Student: The target is the 2-methylcitrate dehydratase AcnD from Brevibacterium yomogidense.

Target sequence: MDGEVDDDVGGELRPVGGSTAALTARVLHPGKGAGRTLSIPPVSFWGGIDGEGRIVDVHHPACGESIVGRALVLSTSKGSSSGSSVLAELIVNGRGPALLVVSEPDAVLVSGCLAAAEISGIRLPVVQVTAEDLERGGGSDLLAVDCVRTEIGALGELHEMSSPHESIVC

Starting binder: MADPPLTREELRAIEDELVEQHGDMPDTPFGQKIQGLIWGLRELLNRMREDETISIPELFDFLAERRRRRR

Folding the sequences together gives this model.
């Protein structure tokens, strides 16, 4: 029995629990994670990301960036067949992102997460948002999701957060 | 996009990716775990009609129940 202002949800984006904004997100893989946002164009995990979690595709605009611990935002991965094993290995070795936010269903990413969960028990959340919300969420400082609960629940609130203080420069 | 569960097509794509990337290693301890996952997804897909969907919690409940029985 919650008994609080649970009802005032008439079309406004008010997150439960006092967070300032939440985006509706479809959960493609359960998990809990939070991290600094890294918004990038599609990347191939096969060949485009190394075993340390760095983007190494020299033609990718984010070449040199690390995905480790980040809220990684991209419309989908790139390349059809090889990325799930790279992602699974990164997750198992503790070098994966903290969460993945996509705008298209992505069998490569979900397969990698499923494999890693089977091998190690580590569950990396993957959520899908609209393309519009992908752009909005990619502009946030921090993103967080908590979708480990088996009840349906709101699987699918991607929480946008900013640094608790102003003046933090990137 | 209220409650868009996984479609059978999306689940098939996931199973196909697991087979392609991990299906060739059945005799290792990791390969056996992955093969069990593949068979679980395949079993679920064989029971679903083409227009049927499954929620993420239902999928994970199915896989957990199957894993418990196969231990």
């Amino acid at each position: 029995m919650d008994g609080e202002v649970d009802d005032d949800v008439g079309g406004e984006l008010r997150p439960v629990g006092g967070s300032t904004a939440a985006l509706t997100a479809r959960v493609l893989h359960p998990g809990k994670g939070a991290g600094r946002t890294l918004s990038i164009p599609p990347v191939s995990f096969w060949g485009g990301i190394d075993g340390e979690g760095r983007i190494v595709d020299v033609h990718h605009p984010a070449c040199g960036e690390s995905i480790v611990g980040r809220a990684l935002v991209l419309s989908t991965s790139k390349g059809s067949s090889s990325g799930s094993s790279v992602l699974a290995e990164l997750i198992v070795n503790g070098r994966g992102p903290a969460l993945l936010v996509v705008s298209e269903p992505d069998a490569v990413l979900v397969s990698g997460c499923l494999a890693a969960a089977e091998i190690s028990g580590i569950r990396l959340p993957v959520v899908q948002v609209t393309a519009e919300d992908l752009e909005r969420g990619g502009g946030s400082d921090l993103l967080a999701v908590d979708c480990v609960r088996t009840e349906i629940g709101a699987l699918g609130e991607l929480h946008e957060m900013s640094s608790p203080h102003e003046s933090i420069v990137c | 996009m209220a409650d868009p569960p996984l479609t059978r097509e999306e689940l098939r794509a996931i199973e196909d990716e697991l087979v392609e990337q991990h299906g060739d290693m059945p005799d290792t301890p990791f390969g056996q775990k992955i093969q069990g996952l593949i068979w679980g997804l395949r079993e679920l897909l064989n029971r679903m009609r083409e227009d049927e969907t499954i929620s993420i919690p239902e999928l994970f409940d199915f896989l957990a129940e199957r894993r418990r029985r196969r231990r």

Tutor: The structures and binding effects we discuss are all computed by a prediction model, not measured in a laboratory.

Student: The first mutant combines E17R, L18G and I34M. In the binder's first helix, Glu17 hydrogen-bonds to target Ser84 and Leu18 rests on Ser111. In its second, Ile34 meets target Ala115 and Ile119. What happens?

Tutor: It scores below the starting design, which remains our reference, and has no reliable placement. Charge reversal, a helix-loosening glycine or the more flexible methionine could each contribute.

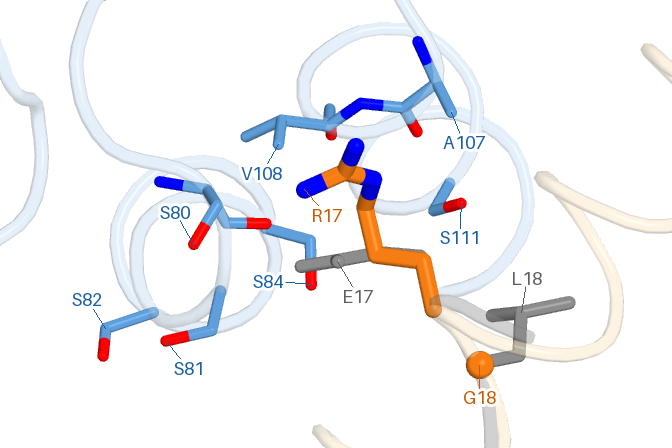
E17R and L18G laid onto the reference pose near target Ser84, Val108 and Ser111, with old side chains gray, new ones orange and target residues blue. In every panel, a dashed line is a polar contact in that particular model; a bond that most other predictions lack is treated as absent in the text.

Student: What about M1Y with E17K? Met1 has no lasting contact, while Glu17 also lies against target Ser81, Val108 and Ser111.

Tutor: The pair is predicted to be harmful, and the pose is uncertain. Both mutants put a long, positive side chain at position 17, which may suit this uncharged patch poorly, though neither isolates that change.

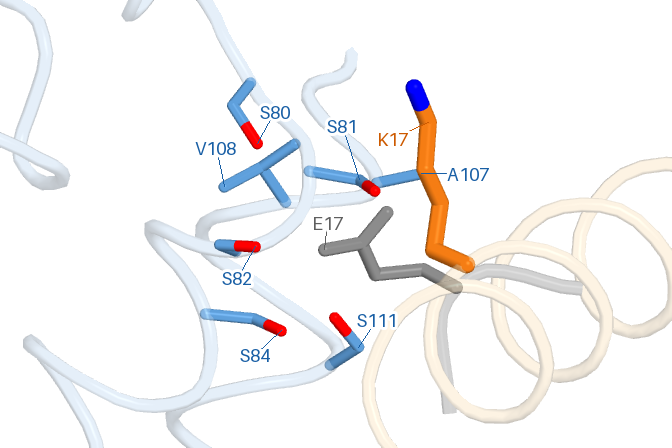
E17K beside target Ser81, Ser84, Val108 and Ser111.

Student: And E17Q at that site, together with I56V? Ile56, in the binder's third helix, touches target Val27 and Leu28.

Tutor: This comes out far ahead in the prediction and becomes the reference. Gln17 sits against target Ala107 and Val108, without the Ser84 hydrogen bond, and Val56 adds contact with Pro30. A neutral amide may be easier to bury beside nonpolar residues, but the smaller valine could matter just as much.

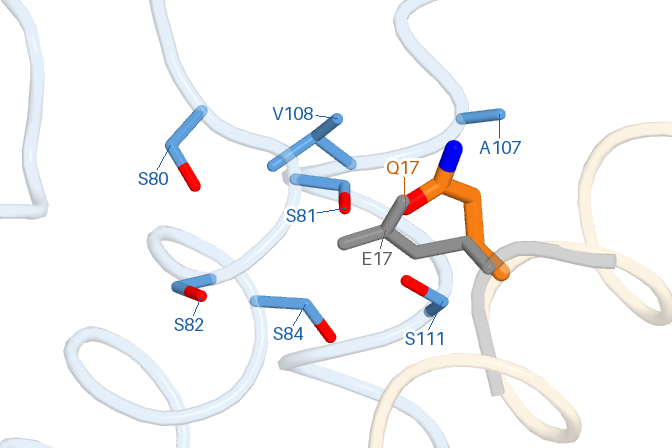
E17Q among target Ser84, Ala107, Val108 and Ser111.

Student: P4S alters the binder's opening loop, where Pro4 leans on target Arg26 and hydrogen-bonds to it through the backbone. How does it do?

Tutor: The modelled interaction gets stronger, so Ser4 is carried forward. It keeps both contacts, while binder Asp61 loses a salt bridge to target Arg149. The contacts don't explain the gain; perhaps a freer backbone settles more easily along the target strand.

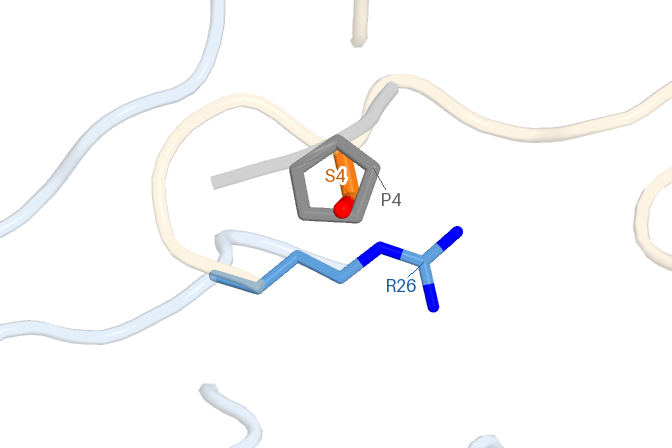
P4S next to target Arg26.

Student: What do A13I and P57I do? Ala13 in the first helix grazes target Ala107, and Pro57 in the third rests on Thr150 and Gly153.

Tutor: They are predicted to be harmless, with no real gain, so the reference stays. Ile13 still only grazes Ala107, and Ile57 meets target Arg149 and Ala154. Binder Val56 picks up target His29 and the Asp61 salt bridge returns, which suggests that extra contacts at this edge count for little.

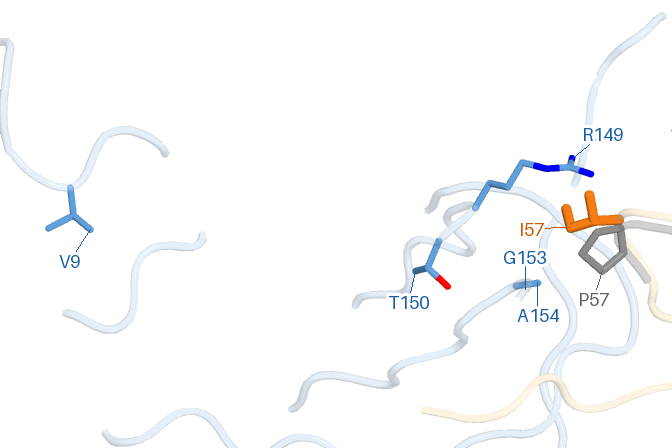
P57I near target Arg149, Thr150, Gly153 and Ala154.

Student: How about L37M? Leu37, in the binder's second helix, nestles against target Leu114 and Glu118.

Tutor: It scores far below the reference, with no dependable pose. Methionine is also hydrophobic, so shape is the likely issue: branched leucine may fill this spot in a way a flexible, unbranched chain cannot.

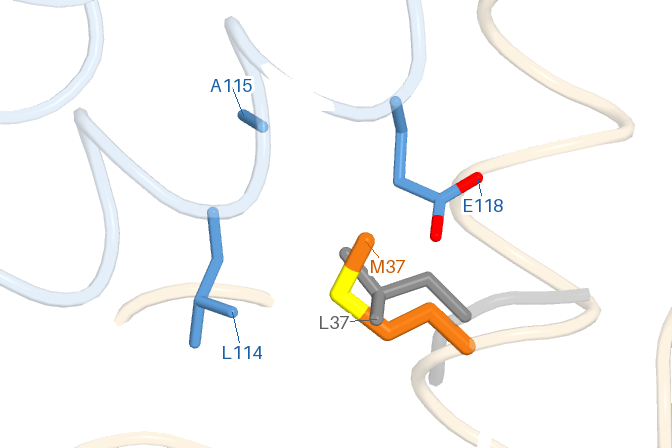
L37M facing target Leu114, Ala115 and Glu118.

Student: Take P5L with K33F. Pro5, in a short binder strand, has a backbone hydrogen bond to target Arg26, and Lys33 in the second helix lies against Glu118.

Tutor: Together they are predicted to be very harmful, and the binder has no settled position. Replacing a positive side chain beside a glutamate with an aromatic ring is a plausible cause, but Leu5 cannot be excluded.

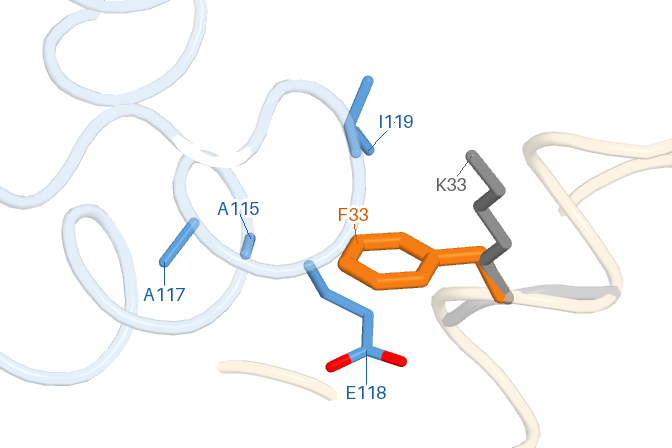
K33F laid onto the reference pose by target Glu118 and Ile119.

Student: What of I14Y and D61Y? Ile14, in the first helix, contacts target Ala107, Val110 and Ser111. Asp61, in the third, now has no steady partner.

Tutor: The modelled interaction gets much weaker, and no trustworthy pose emerges. Tyrosine is probably too bulky for the spot where Ile14 meets the target helix, although the two mutations aren't separated.

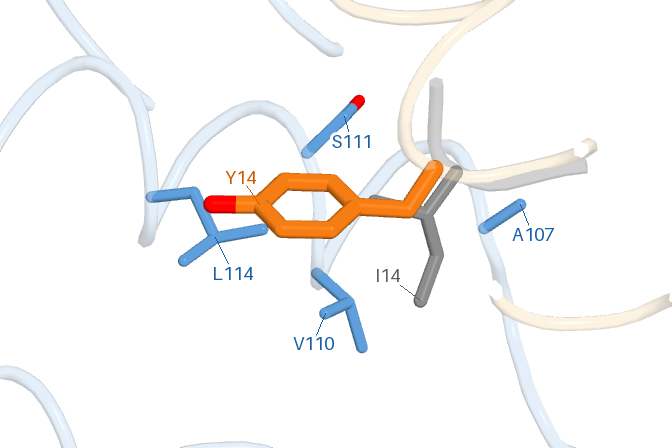
I14Y laid onto the reference pose against target Ala107, Val110, Ser111 and Leu114.

Student: Suppose we combine P5R and E20R. Pro5 has that backbone bond to target Arg26, and Glu20 in the first helix hydrogen-bonds to Ser81.

Tutor: That scores above the reference and replaces it. Arg5 keeps the backbone bond, while Arg20 only brushes Ser81. Binder Ser4 gains contact with target Val27 and a hydrogen bond to its backbone, though Val56 loses target Leu28 and Pro30, and Phe60 loses Arg123. Closer pairing with the target strand may help, as may added positive charge facing an overall acidic target.

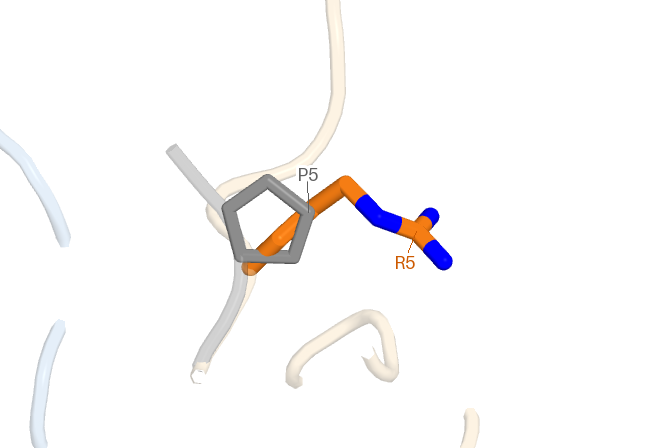
P5R, with no target residue close enough to be drawn.

Student: And F30H with L37E? Both are in the second helix, Phe30 on target Ile119 and Leu37 on Leu114 and Glu118.

Tutor: This mutant falls far behind in the prediction and cannot be placed with confidence. Both mutations make a hydrophobic face more polar, and Glu37 would probably repel target Glu118. Since even methionine fares badly at 37, that change alone might be enough.

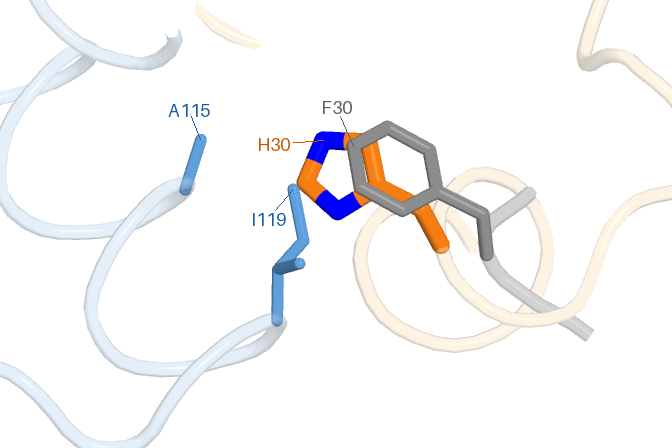
F30H laid onto the reference pose beside target Ala115 and Ile119.

Student: What does E10D do? Glu10, in the first helix, forms a salt bridge with target Arg26 and touches Pro105.

Tutor: It is predicted to be very harmful, leaving the pose in doubt. Aspartate keeps the charge but is one carbon shorter, so it probably cannot reach Arg26 properly while the helix holds its other contacts.

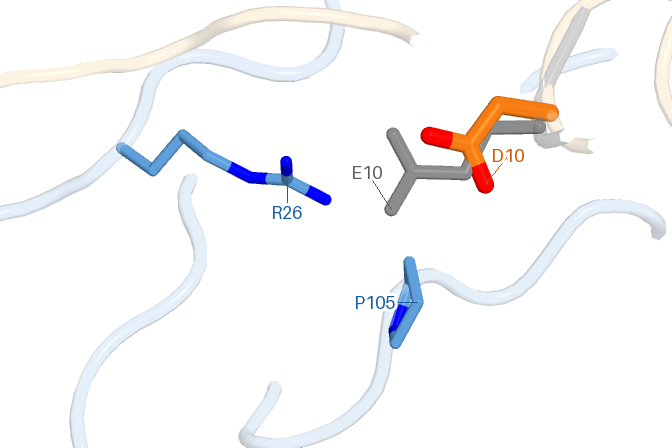
E10D laid onto the reference pose near target Arg26 and Pro105.

Student: Now consider D3V, Q21E and H22F. Asp3 in the opening loop skims target Gly153 and Ala154. In the first helix, Gln21 hydrogen-bonds to target Ser81 and Ser82, while His22 bonds to Ser84 and touches Ser85 and Ala115.

Tutor: The trio is predicted to be helpful and becomes the reference. Glu21 hydrogen-bonds to the target backbone from Ser82 through Ser85, and to the Ser85 side chain. Phe22 covers target Ser84, Ser85 and Ala115, binder Gln17 gains a bond to Ser84, and Val3 makes no lasting contact. A carboxylate suits the exposed backbone NH groups where a target helix begins, a likely reason, though the credit may be shared.

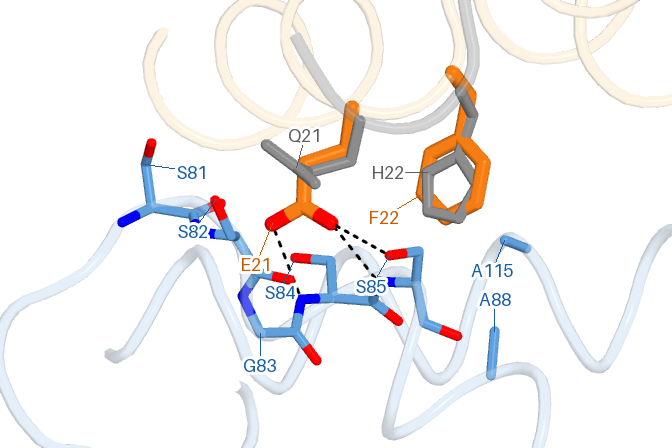
Q21E and H22F by target Ser82, Gly83, Ser84, Ser85 and Ala115.

Student: What about V56Q and R67Y in the third helix? Val56 sits on target Val27, and Arg67 forms a salt bridge with Glu118.

Tutor: They score far below the reference. Gln56 barely reaches target Val27, His29 and Pro30, and Tyr67 has no steady contact. Binder Glu21 also loses its bonds to the Gly83 and Ser84 backbone, and Ile34 leaves target Ile119. Giving up a nonpolar contact and a charge pair together seems to loosen the wider interface.

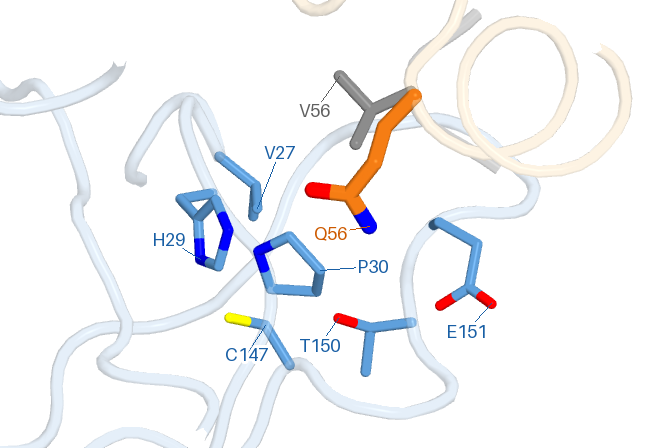
V56Q near target Val27, His29 and Pro30.

Student: How does E21L fare, given Glu21's hydrogen bonds along target Ser82 to Ser85?

Tutor: The modelled interaction becomes far weaker, with no convincing pose. Leucine's side chain cannot accept hydrogen bonds, so it would presumably cover those polar groups without satisfying them.

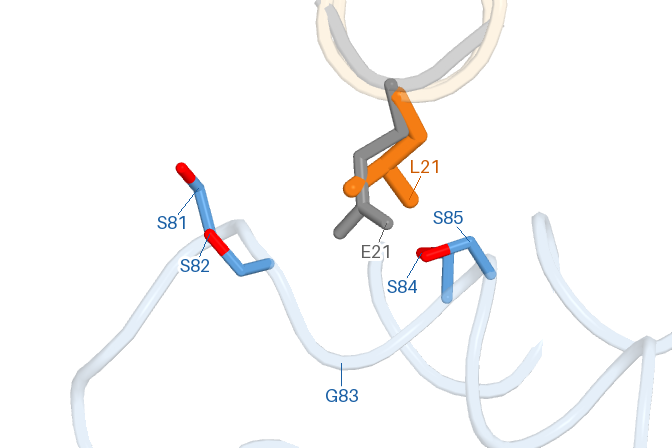
E21L laid onto the reference pose beside target Ser81 to Ser85.

Student: And E21D, against the same serine-rich stretch?

Tutor: It comes out about level in the prediction, so Glu21 stays. Asp21 bonds to the target backbone from Ser82 to Ser84 and to the Ser84 side chain, though the Ser85 bonds and binder Gln17's bond to Ser84 disappear. Unlike position 10, this site seems to accept a carboxylate of either length.

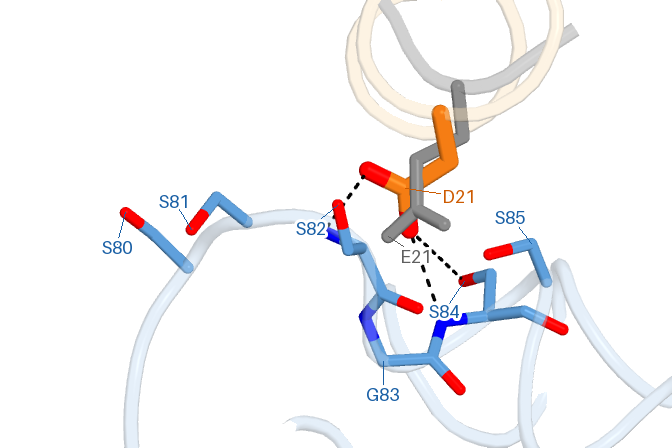
E21D alongside target Ser80 to Ser85.

Student: What happens with A2S, K33R and I34L? Ala2 in the opening loop has no steady contact. In the second helix, Lys33 now just brushes target Glu118 and Ile119, and Ile34 rests on Ala115 and Ile119.

Tutor: The predicted interaction is essentially unchanged, and the reference stays. Ser2 grazes target Leu155, Arg33 hydrogen-bonds to the Ile119 backbone, and Leu34 keeps the same partners. Preserving charge at 33 and hydrophobic bulk at 34 probably explains the tolerance.

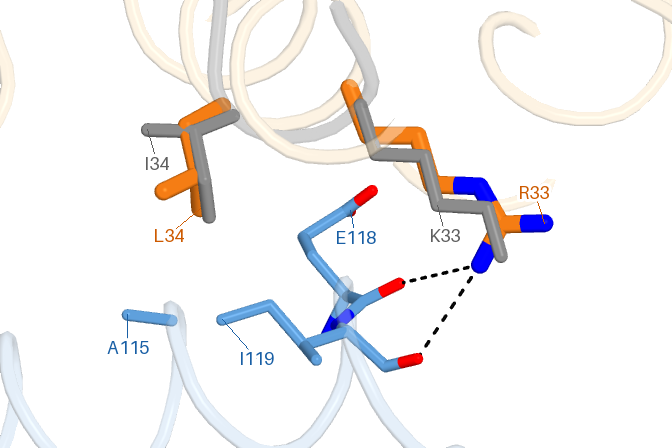
I34L and K33R facing target Ala115, Glu118 and Ile119.

Student: Which design is best overall?

Tutor: The one carrying D3V, P4S, P5R, E17Q, E20R, Q21E, H22F and I56V. It scores far above the start, with a confidently predicted interface.

Final binder: MAVSRLTREELRAIEDQLVREFGDMPDTPFGQKIQGLIWGLRELLNRMREDETISVPELFDFLAERRRRRR

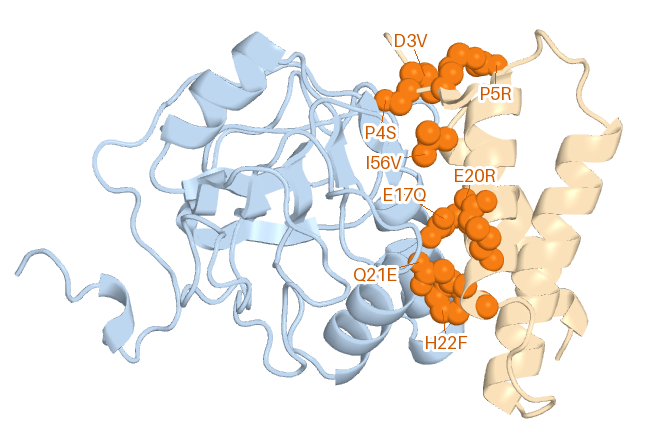
The whole final complex, with the target pale blue, the binder pale orange and side chains that differ from the start as orange spheres.

Student: So what does this target want from a binder?

Tutor: The predictions favor a hydrophobic core with well-placed polar anchors. Binder Ile14, Leu18, Phe22, Phe30, Ile34 and Leu37 cover the target helix from Ala107 to Ile119, while Val56 meets target Val27 and Phe60 meets His29, Pro30 and Leu114. Position 37 favors leucine, whereas 34 appears to take isoleucine or leucine.

For anchors, they favor a carboxylate at binder position 21 against target Ser82 to Ser85, full-length Glu10 reaching target Arg26, and Ser4 and Arg5 hydrogen-bonding along the target strand at Arg26 and Val27. Neutral Gln17 and the salt bridge from binder Arg67 to target Glu118 also belong to the best design.

They argue against shortening Glu10, leucine at 21 and methionine at 37. Less certainly, because these changes come in combinations, they disfavor positive charge at 17, aromatic rings at 14, 33 or 67, and polar replacements at 30, 37 or 56.